# A helical minibinder against an SRPBCC family protein

The starting design was a 66-residue minibinder whose two helices lay against a largely helical surface of its target, an SRPBCC family protein from Chloroflexota. All structures and binding outcomes described here were predicted by a computer model, and none was measured experimentally.

Target sequence: MPTVEYRIEINRPLIEVFRMATDYDNLSDWQPDTTAVNMISADPIRPGTMLTIERRFMGRRTVVNVDIVDFQRNKLVEWRGAHGGFRYHRVTEFSSGGGSTVIVDKLNVNVGWIRFWYAPFVSAALKSQVSKEWENLKQRLESGAGMRG

Starting binder sequence: DPFEGLTLEEVEKVFEKFSDRFWSLIDELGELDEEEQKKLYKKLKGNFEEFMRLVNEEVERIKRER

Backbone model:
């Protein structure tokens, strides 16, 4: 199974980083390939929260159905998602680094057993997207402009 | 990792070049049950290996042209 792991340190406080990273209604502020997010339940994010995320992936607009599996404020978000023959499992861990925030993001994608020959291509595409999104968040938060806007 | 050593921009250019063929193969497989996929997958194995060979060639071309 393809796995993407990305580690990044953002020189901003944990509470601030976690808040922006989990503000799902505004993901498009730092994820250029995310075009819409629809919260199926309007209550605070918690295990069992469902949403859809419209994303551009590999040049195609896709709608990912997301189920939040675990949500620990300032610590961890775990979700499972699906679109087309693709199934996703993502765990994002947040920790404090003495005034900064360390994020370790692990994304597993199951493309089906017959499709495993495409897996290196898919894994690379996801790694590119994941790294770009986190680096955009880092730049936005460390410049201060996005957080004040 | 076929994209080792490429920048994000370079990787995205490779994806733009090969995305249509990738999705064509995915759509074709998605219309079939598992047994049909197994049969189709065997028939397409050579084409899939060629697809990845072309991707690898493009990656190597990018690295040479830096």
């Amino acid at each position: 199974m393809p796995t993407v792991e990305y580690r990044i340190e953002i020189n901003r406080p944990l509470i601030e980083v976690f808040r922006m990273a989990t503000d799902y209604d505004n993901l498009s502020d730092w994820q250029p390939d995310t075009t819409a997010v629809n919260m199926i339940s309007a209550d605070p994010i918690r295990p069992g929260t469902m949403l859809t995320i419209e994303r551009r992936f590999m040049g195609r607009r896709t709608v990912v159905n997301v189920d939040i599996v675990d949500f620990q404020r300032n610590k961890l978000v775990e979700w499972r998602g699906a679109h087309g023959g693709f199934r996703y499992h993502r765990v994002t861990e947040f920790s404090s680094g003495g005034g900064s925030t360390v994020i370790v993001d692990k994304l597993n994608v199951n493309v089906g057993w017959i499709r495993f020959w495409y897996a290196p291509f898919v894994s690379a595409a996801l790694k590119s997207q994941v790294s770009k999104e986190w680096e955009n968040l880092k730049q936005r938060l460390e410049s201060g402009a996005g957080m004040r806007g | 990792d076929p994209f080792e050593g490429l920048t994000l921009e370079e990787v995205e250019k490779v994806f733009e070049k090969f995305s249509d063929r990738f999705w064509s193969l995915i759509d074709e497989l998605g219309e079939l049950d598992e047994e049909e996929q197994k049969k189709l997958y065997k028939k397409l194995k050579g084409n899939f290996e060629e697809f990845m060979r072309l991707v690898n060639e493009e990656v190597e071309r990018i690295k040479r042209e830096r």

The binder's first helix set F15, F18, F22, L25 and I26 against a hydrophobic patch that included target M58, Y118 and F121. Binder W23 lay against target F57, M58 and R60, while binder E12 and D27 formed salt bridges with target K132 and R60, respectively. The second helix covered target W113, I114 and W117 and also reached Y118 and F121. From the binder's N-terminal loop, F3 rested on target F121 and A124.

Each step applied one or more substitutions to the running best and was judged against it.

## The first helix along target Y118 and F121

Step 1, L29I, increased predicted affinity and gave a new running best. Leucine at this position, late in the first helix, had touched target R115 and Y118. Isoleucine kept both and added target I114, and binder I26 gained a backbone hydrogen bond to target R115. The two side chains are equal in size, so the benefit may have come from shape, since isoleucine branches closer to the backbone.

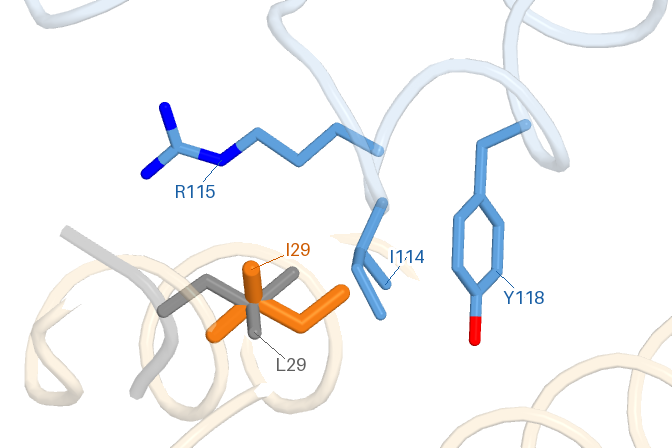
L29I beside target I114, R115 and Y118, with the old side chain in gray, the new one in orange and target residues in blue. Each close-up shows one of several predicted models, with close polar atoms joined by dashes; the text goes by what most predictions agree on, which may be fewer bonds.

In step 2, L25F was predicted to be harmful and was dropped. Phenylalanine met target Y118 as leucine had, but the neighboring binder residue I26 lost both its contact with that tyrosine and its backbone hydrogen bond to target R115. The larger ring found no new partner and may have crowded its neighbor.

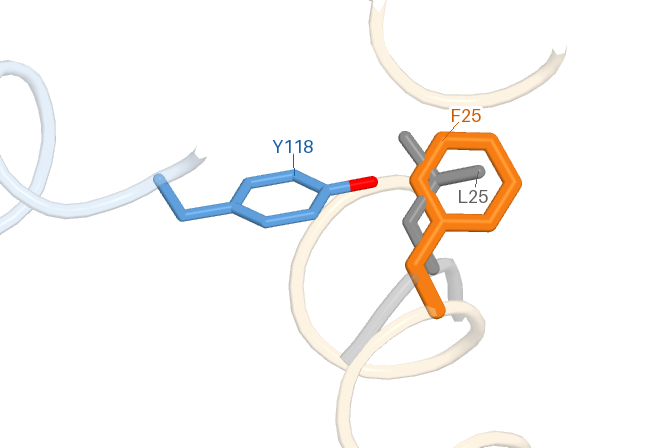
L25F next to target Y118.

Predicted affinity increased with F15I in step 3, and the substitution was carried forward. Isoleucine retained the phenylalanine's contacts with target M58, F121 and A125 but gave up A124, while binder F18 gained a contact with target F121. Elsewhere, binder L8 parted from target S128, and binder I26 lost its contact with target F86 and its hydrogen bond to target R115. That bond was evidently dispensable. A smaller side chain perhaps let the helix settle better around target F121, though the contacts alone do not explain the gain.

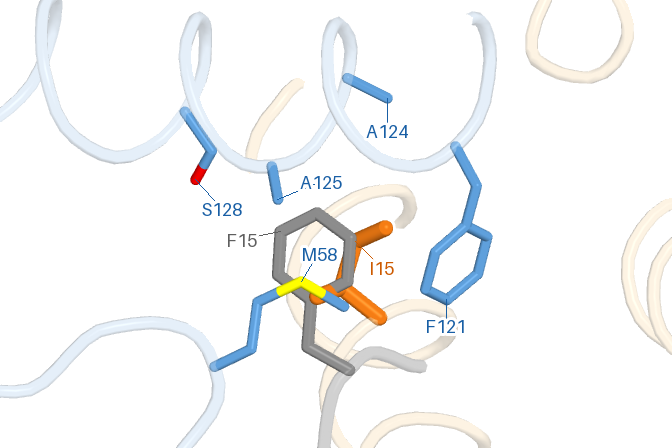
F15I among target M58, F121, A124, A125 and S128.

## The aromatic face of the second helix

Step 4 introduced F51A, and predicted affinity decreased. Binder F51 had spanned the rings of target Y118 and F121, whereas alanine's methyl group made no lasting contact with the target. Binder I26 regained target F86, but this apparently did not offset the lost aromatic packing, and F51 stayed.

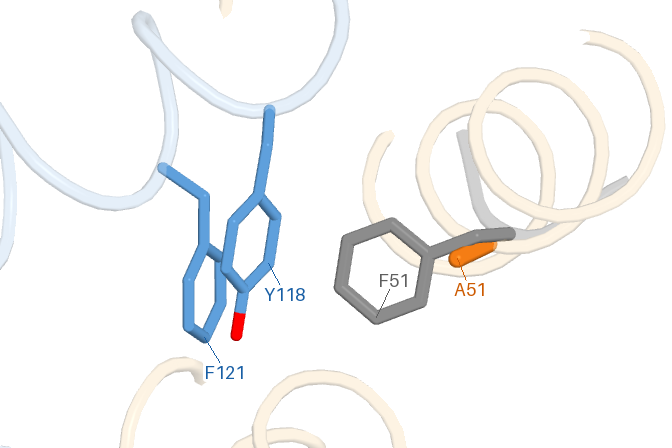
F51A opposite target Y118 and F121.

F51L, in step 5, was also predicted to be harmful and was set aside. Although larger than alanine, leucine likewise held neither target ring. Binder M52 picked up a contact with target F121, and binder W23 lost one with target F86. Hydrophobicity alone seemed insufficient at position 51, where the reach and flat shape of phenylalanine probably mattered.

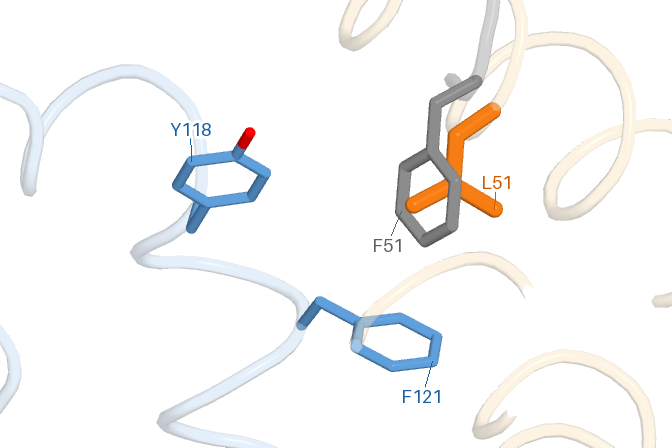
F51L opposite target Y118 and F121.

Step 6 made the substitution F48L, one helical turn away, and decreased predicted affinity. Leucine touched the same target residues as phenylalanine, W117 and Y118, and new contacts appeared between binder L8 and target S128 and between binder E49 and target W117. The list of partners therefore does not account for the result. One possibility is that a ring fitted the two aromatic neighbors more closely than a branched chain could. The running best kept F48.

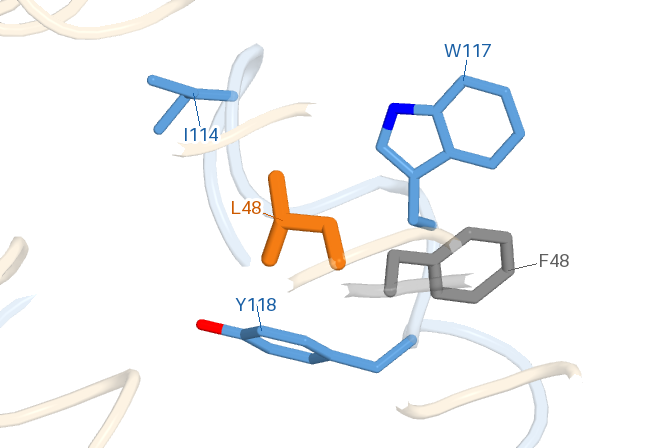
F48L with target I114, W117 and Y118.

## The N-terminal region near target A124

With V11P in step 7, predicted affinity decreased sharply. Valine, early in the first helix, had only grazed target A124, yet the proline variant could not be placed reliably on the target at all. Proline lacks the amide hydrogen needed for helical hydrogen bonding, so a disturbed helix is a likelier cause than the loss of one marginal contact. The variant was discarded.

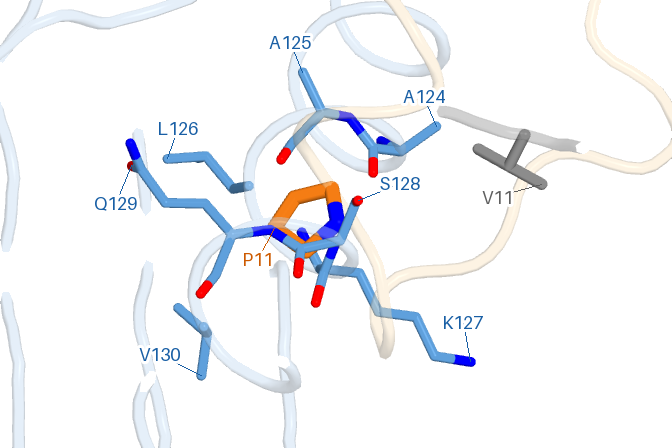
V11P, with the variant laid onto the earlier design's pose, beside target residues A124 through V130.

Step 8, F3Q, was predicted to be very harmful and was not kept. Phenylalanine had rested on target F121 and A124, but the polar glutamine found no stable partner, and the binder adopted a different pose. Despite sitting in a loop, F3 may have served as a hydrophobic anchor that helped orient the whole binder.

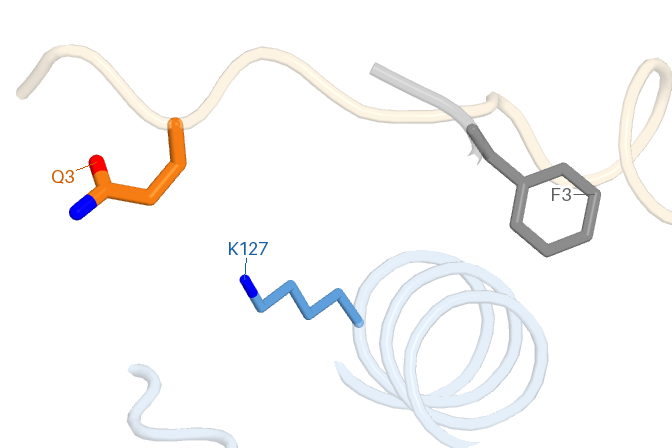
F3Q near target K127, with the old binder laid onto the new pose.

## The first helix around target M58

Step 9 combined I15F+W23Y, and predicted affinity decreased by a wide margin. The restored phenylalanine touched target F121, A124 and A125, but lost the isoleucine's contact with target M58. Binder W23 had lain against target F57, M58, R60 and F86 and formed a hydrogen bond to the M58 backbone. Tyrosine packed against only M58 and R60, and bonded to the backbone of target F57 instead.

Step 3 had already favored isoleucine at position 15. The size of this decrease suggests that giving up the broad indole ring added to the cost, although W23Y was never tried alone. Neither substitution was retained.

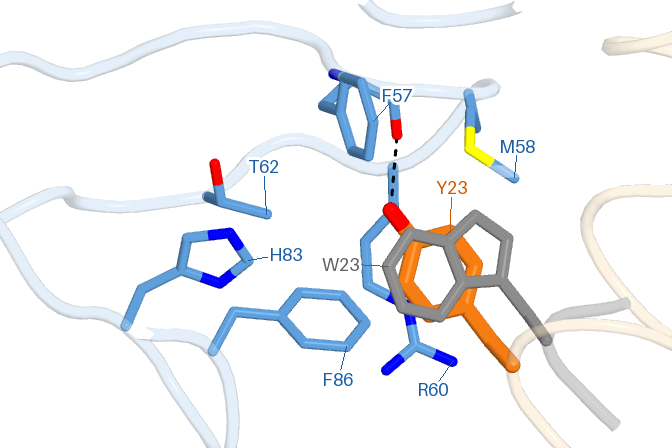
W23Y among target F57, M58, R60, H83 and F86.

F22M was predicted to be harmful in step 10, leaving the running best unchanged. Binder F22 sat centrally, among target M58, Y118, F121 and V122. Methionine reached the first three but not V122, and binder W23 lost its contact with target F57. A slim, flexible chain probably filled this site less well than a rigid ring, and may have given the adjacent tryptophan less support.

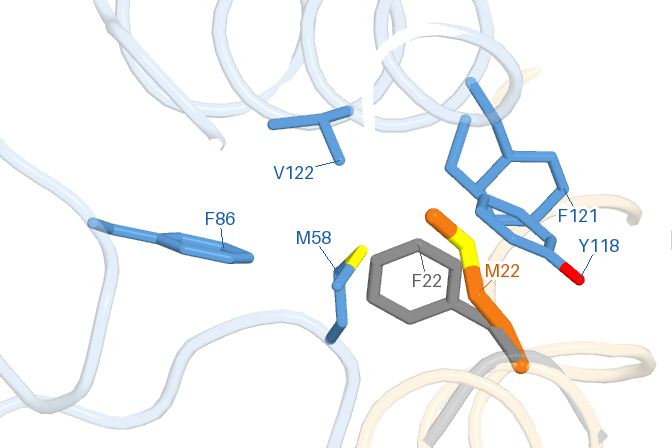
F22M surrounded by target M58, F86, Y118, F121 and V122.

## The rim near target A124, S128 and K132

The pair E12N+F51V decreased predicted affinity in step 11 and was dropped. Glutamate had lain against target K132 and formed a salt bridge with it, whereas neutral asparagine made a hydrogen bond to target S128. Valine at position 51 lost both target Y118 and F121. Binder L8 gained target S128, binder I26 exchanged target R115 for F86, and binder L25 came away from target Y118. The result agreed with the earlier shortenings of F51, but the share due to the missing charge could not be separated.

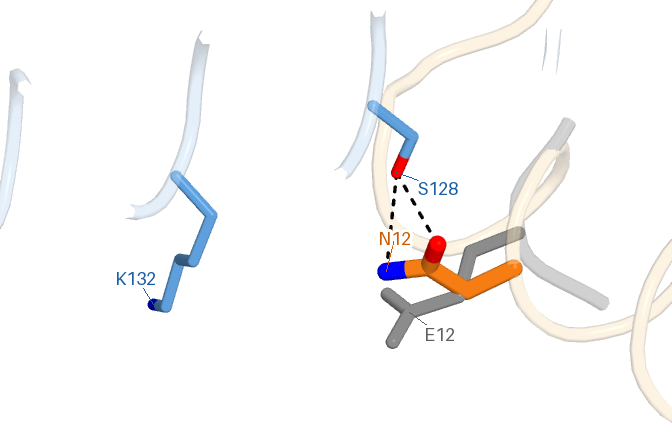
E12N beside target S128 and K132.

In step 12, E12D+L32M was predicted to be helpful, and both substitutions entered the running best. Aspartate, one carbon shorter than glutamate, no longer packed against target K132, but it kept the salt bridge and added a hydrogen bond to target S128. Position 32, in the loop between the binder's helices, had no persistent target contact as either leucine or methionine. The double polar interaction is a plausible explanation, but neither substitution was tested alone, and an indirect effect of M32 remains possible.

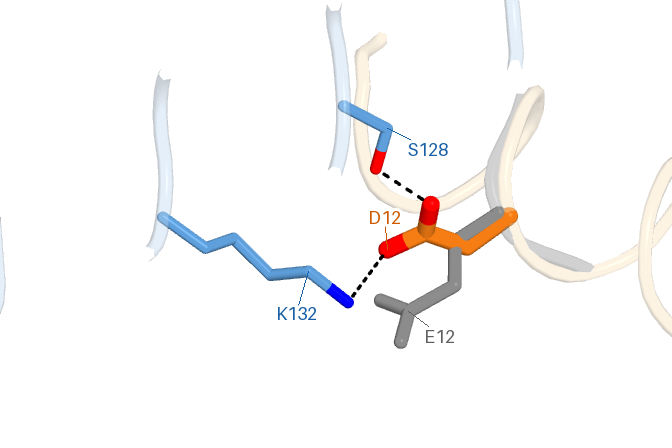
E12D beside target S128 and K132.

Step 13 paired V11T+N56D, and predicted affinity decreased. In the running best, binder V11 rested on target A124, a contact that threonine did not maintain. Position 56, in the second helix, did not engage the target before or after. This step alone could not apportion the loss, and both substitutions were left behind.

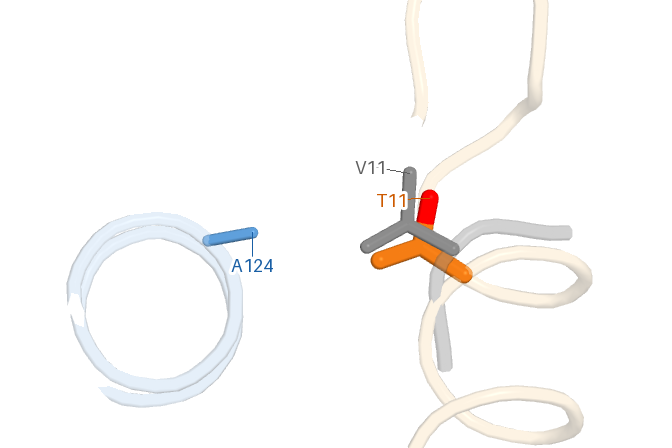
V11T near target A124.

Taken by itself in step 14, V11T was again predicted to be harmful, so N56D was not needed for a decrease. Threonine only brushed target A124. It resembles valine in shape but replaces a methyl group with a hydroxyl, which is presumably a poorer partner for a nonpolar alanine. V11 remained.

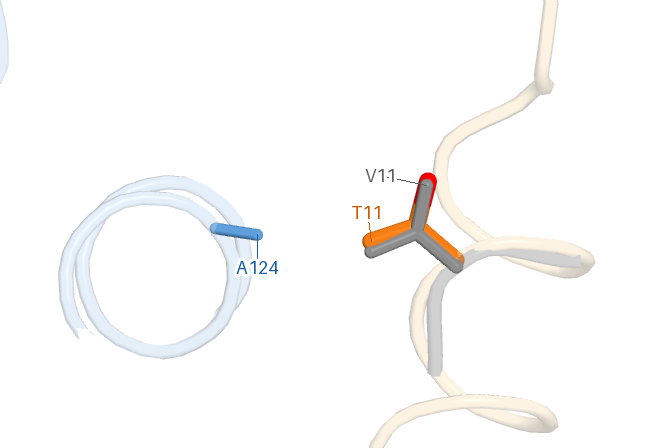
V11T and target A124 in close-up.

## Both helices around target R115 and Y118

Predicted affinity decreased when step 15 introduced I29Y, which was not kept. Isoleucine had been touching target R115, whereas tyrosine formed no consistent contact. Binder I26 also lost target R115, and binder L44 lost target W117. The long aromatic side chain seemingly did not fit where a compact one had, and may have unsettled both helices.

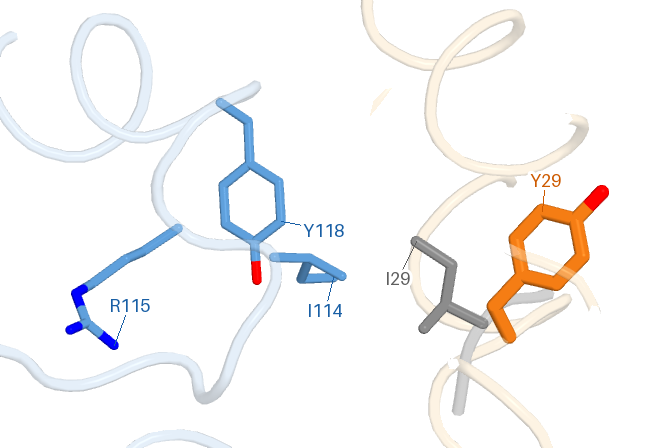
I29Y with target I114, R115 and Y118.

Step 16, F51W, was predicted to be harmful, and phenylalanine was retained. Tryptophan preserved the contacts with target Y118 and F121, while binder F22 gained target F86 and binder F48 gained target I114. However, binder I29, Q37 and K38 lost target R115, I114 and W113, respectively. The larger ring may have shifted the binder enough to loosen that end of the interface. Together with the smaller replacements, this suggested that position 51 suited a ring of phenylalanine's size.

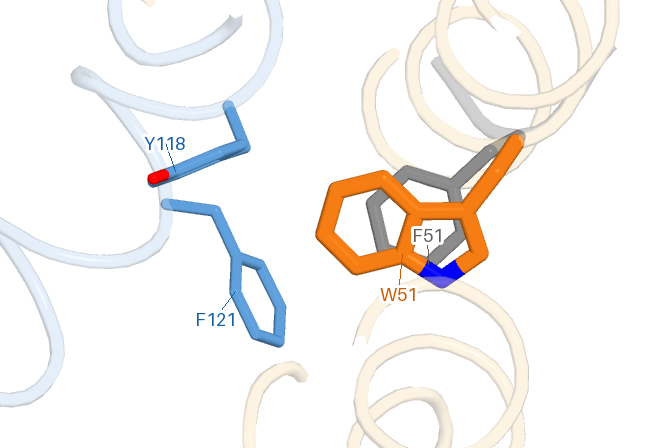
F51W opposite target Y118 and F121.

## The interface as a whole

The best design overall came from step 12 and carried E12D+F15I+L29I+L32M. Its predicted affinity was far higher than that of the starting design, and its interface was modelled with confidence.

Final binder sequence: DPFEGLTLEEVDKVIEKFSDRFWSLIDEIGEMDEEEQKKLYKKLKGNFEEFMRLVNEEVERIKRER

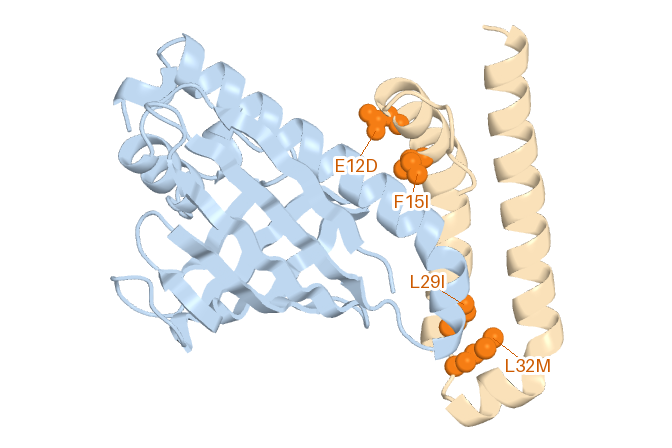
The final complex, with the target in pale blue, the binder in pale orange and side chains that differ from the start as orange spheres.

The predictions favored a binder that covered target M58, W117, Y118 and F121 with closely fitted aromatic side chains: phenylalanine at binder positions 3, 22, 48 and 51, and probably tryptophan at 23, which also bonded to the target backbone. Around this core they favored compact, branched hydrophobic residues, with valine at 11, isoleucine at 15 and 29, and leucine at 25. At the rim, the best design placed binder D12 against target S128 and K132, although D12 was assessed only together with M32. Binder D27 paired with target R60 but was never varied.

The predictions disfavored replacing the core rings with aliphatic or polar side chains, enlarging position 51 to tryptophan, placing aromatic bulk at 15, 25 or 29, and putting proline or threonine at 11. On this surface they rewarded side chains whose size and shape suited each site, and a larger side chain was no guarantee of higher predicted affinity.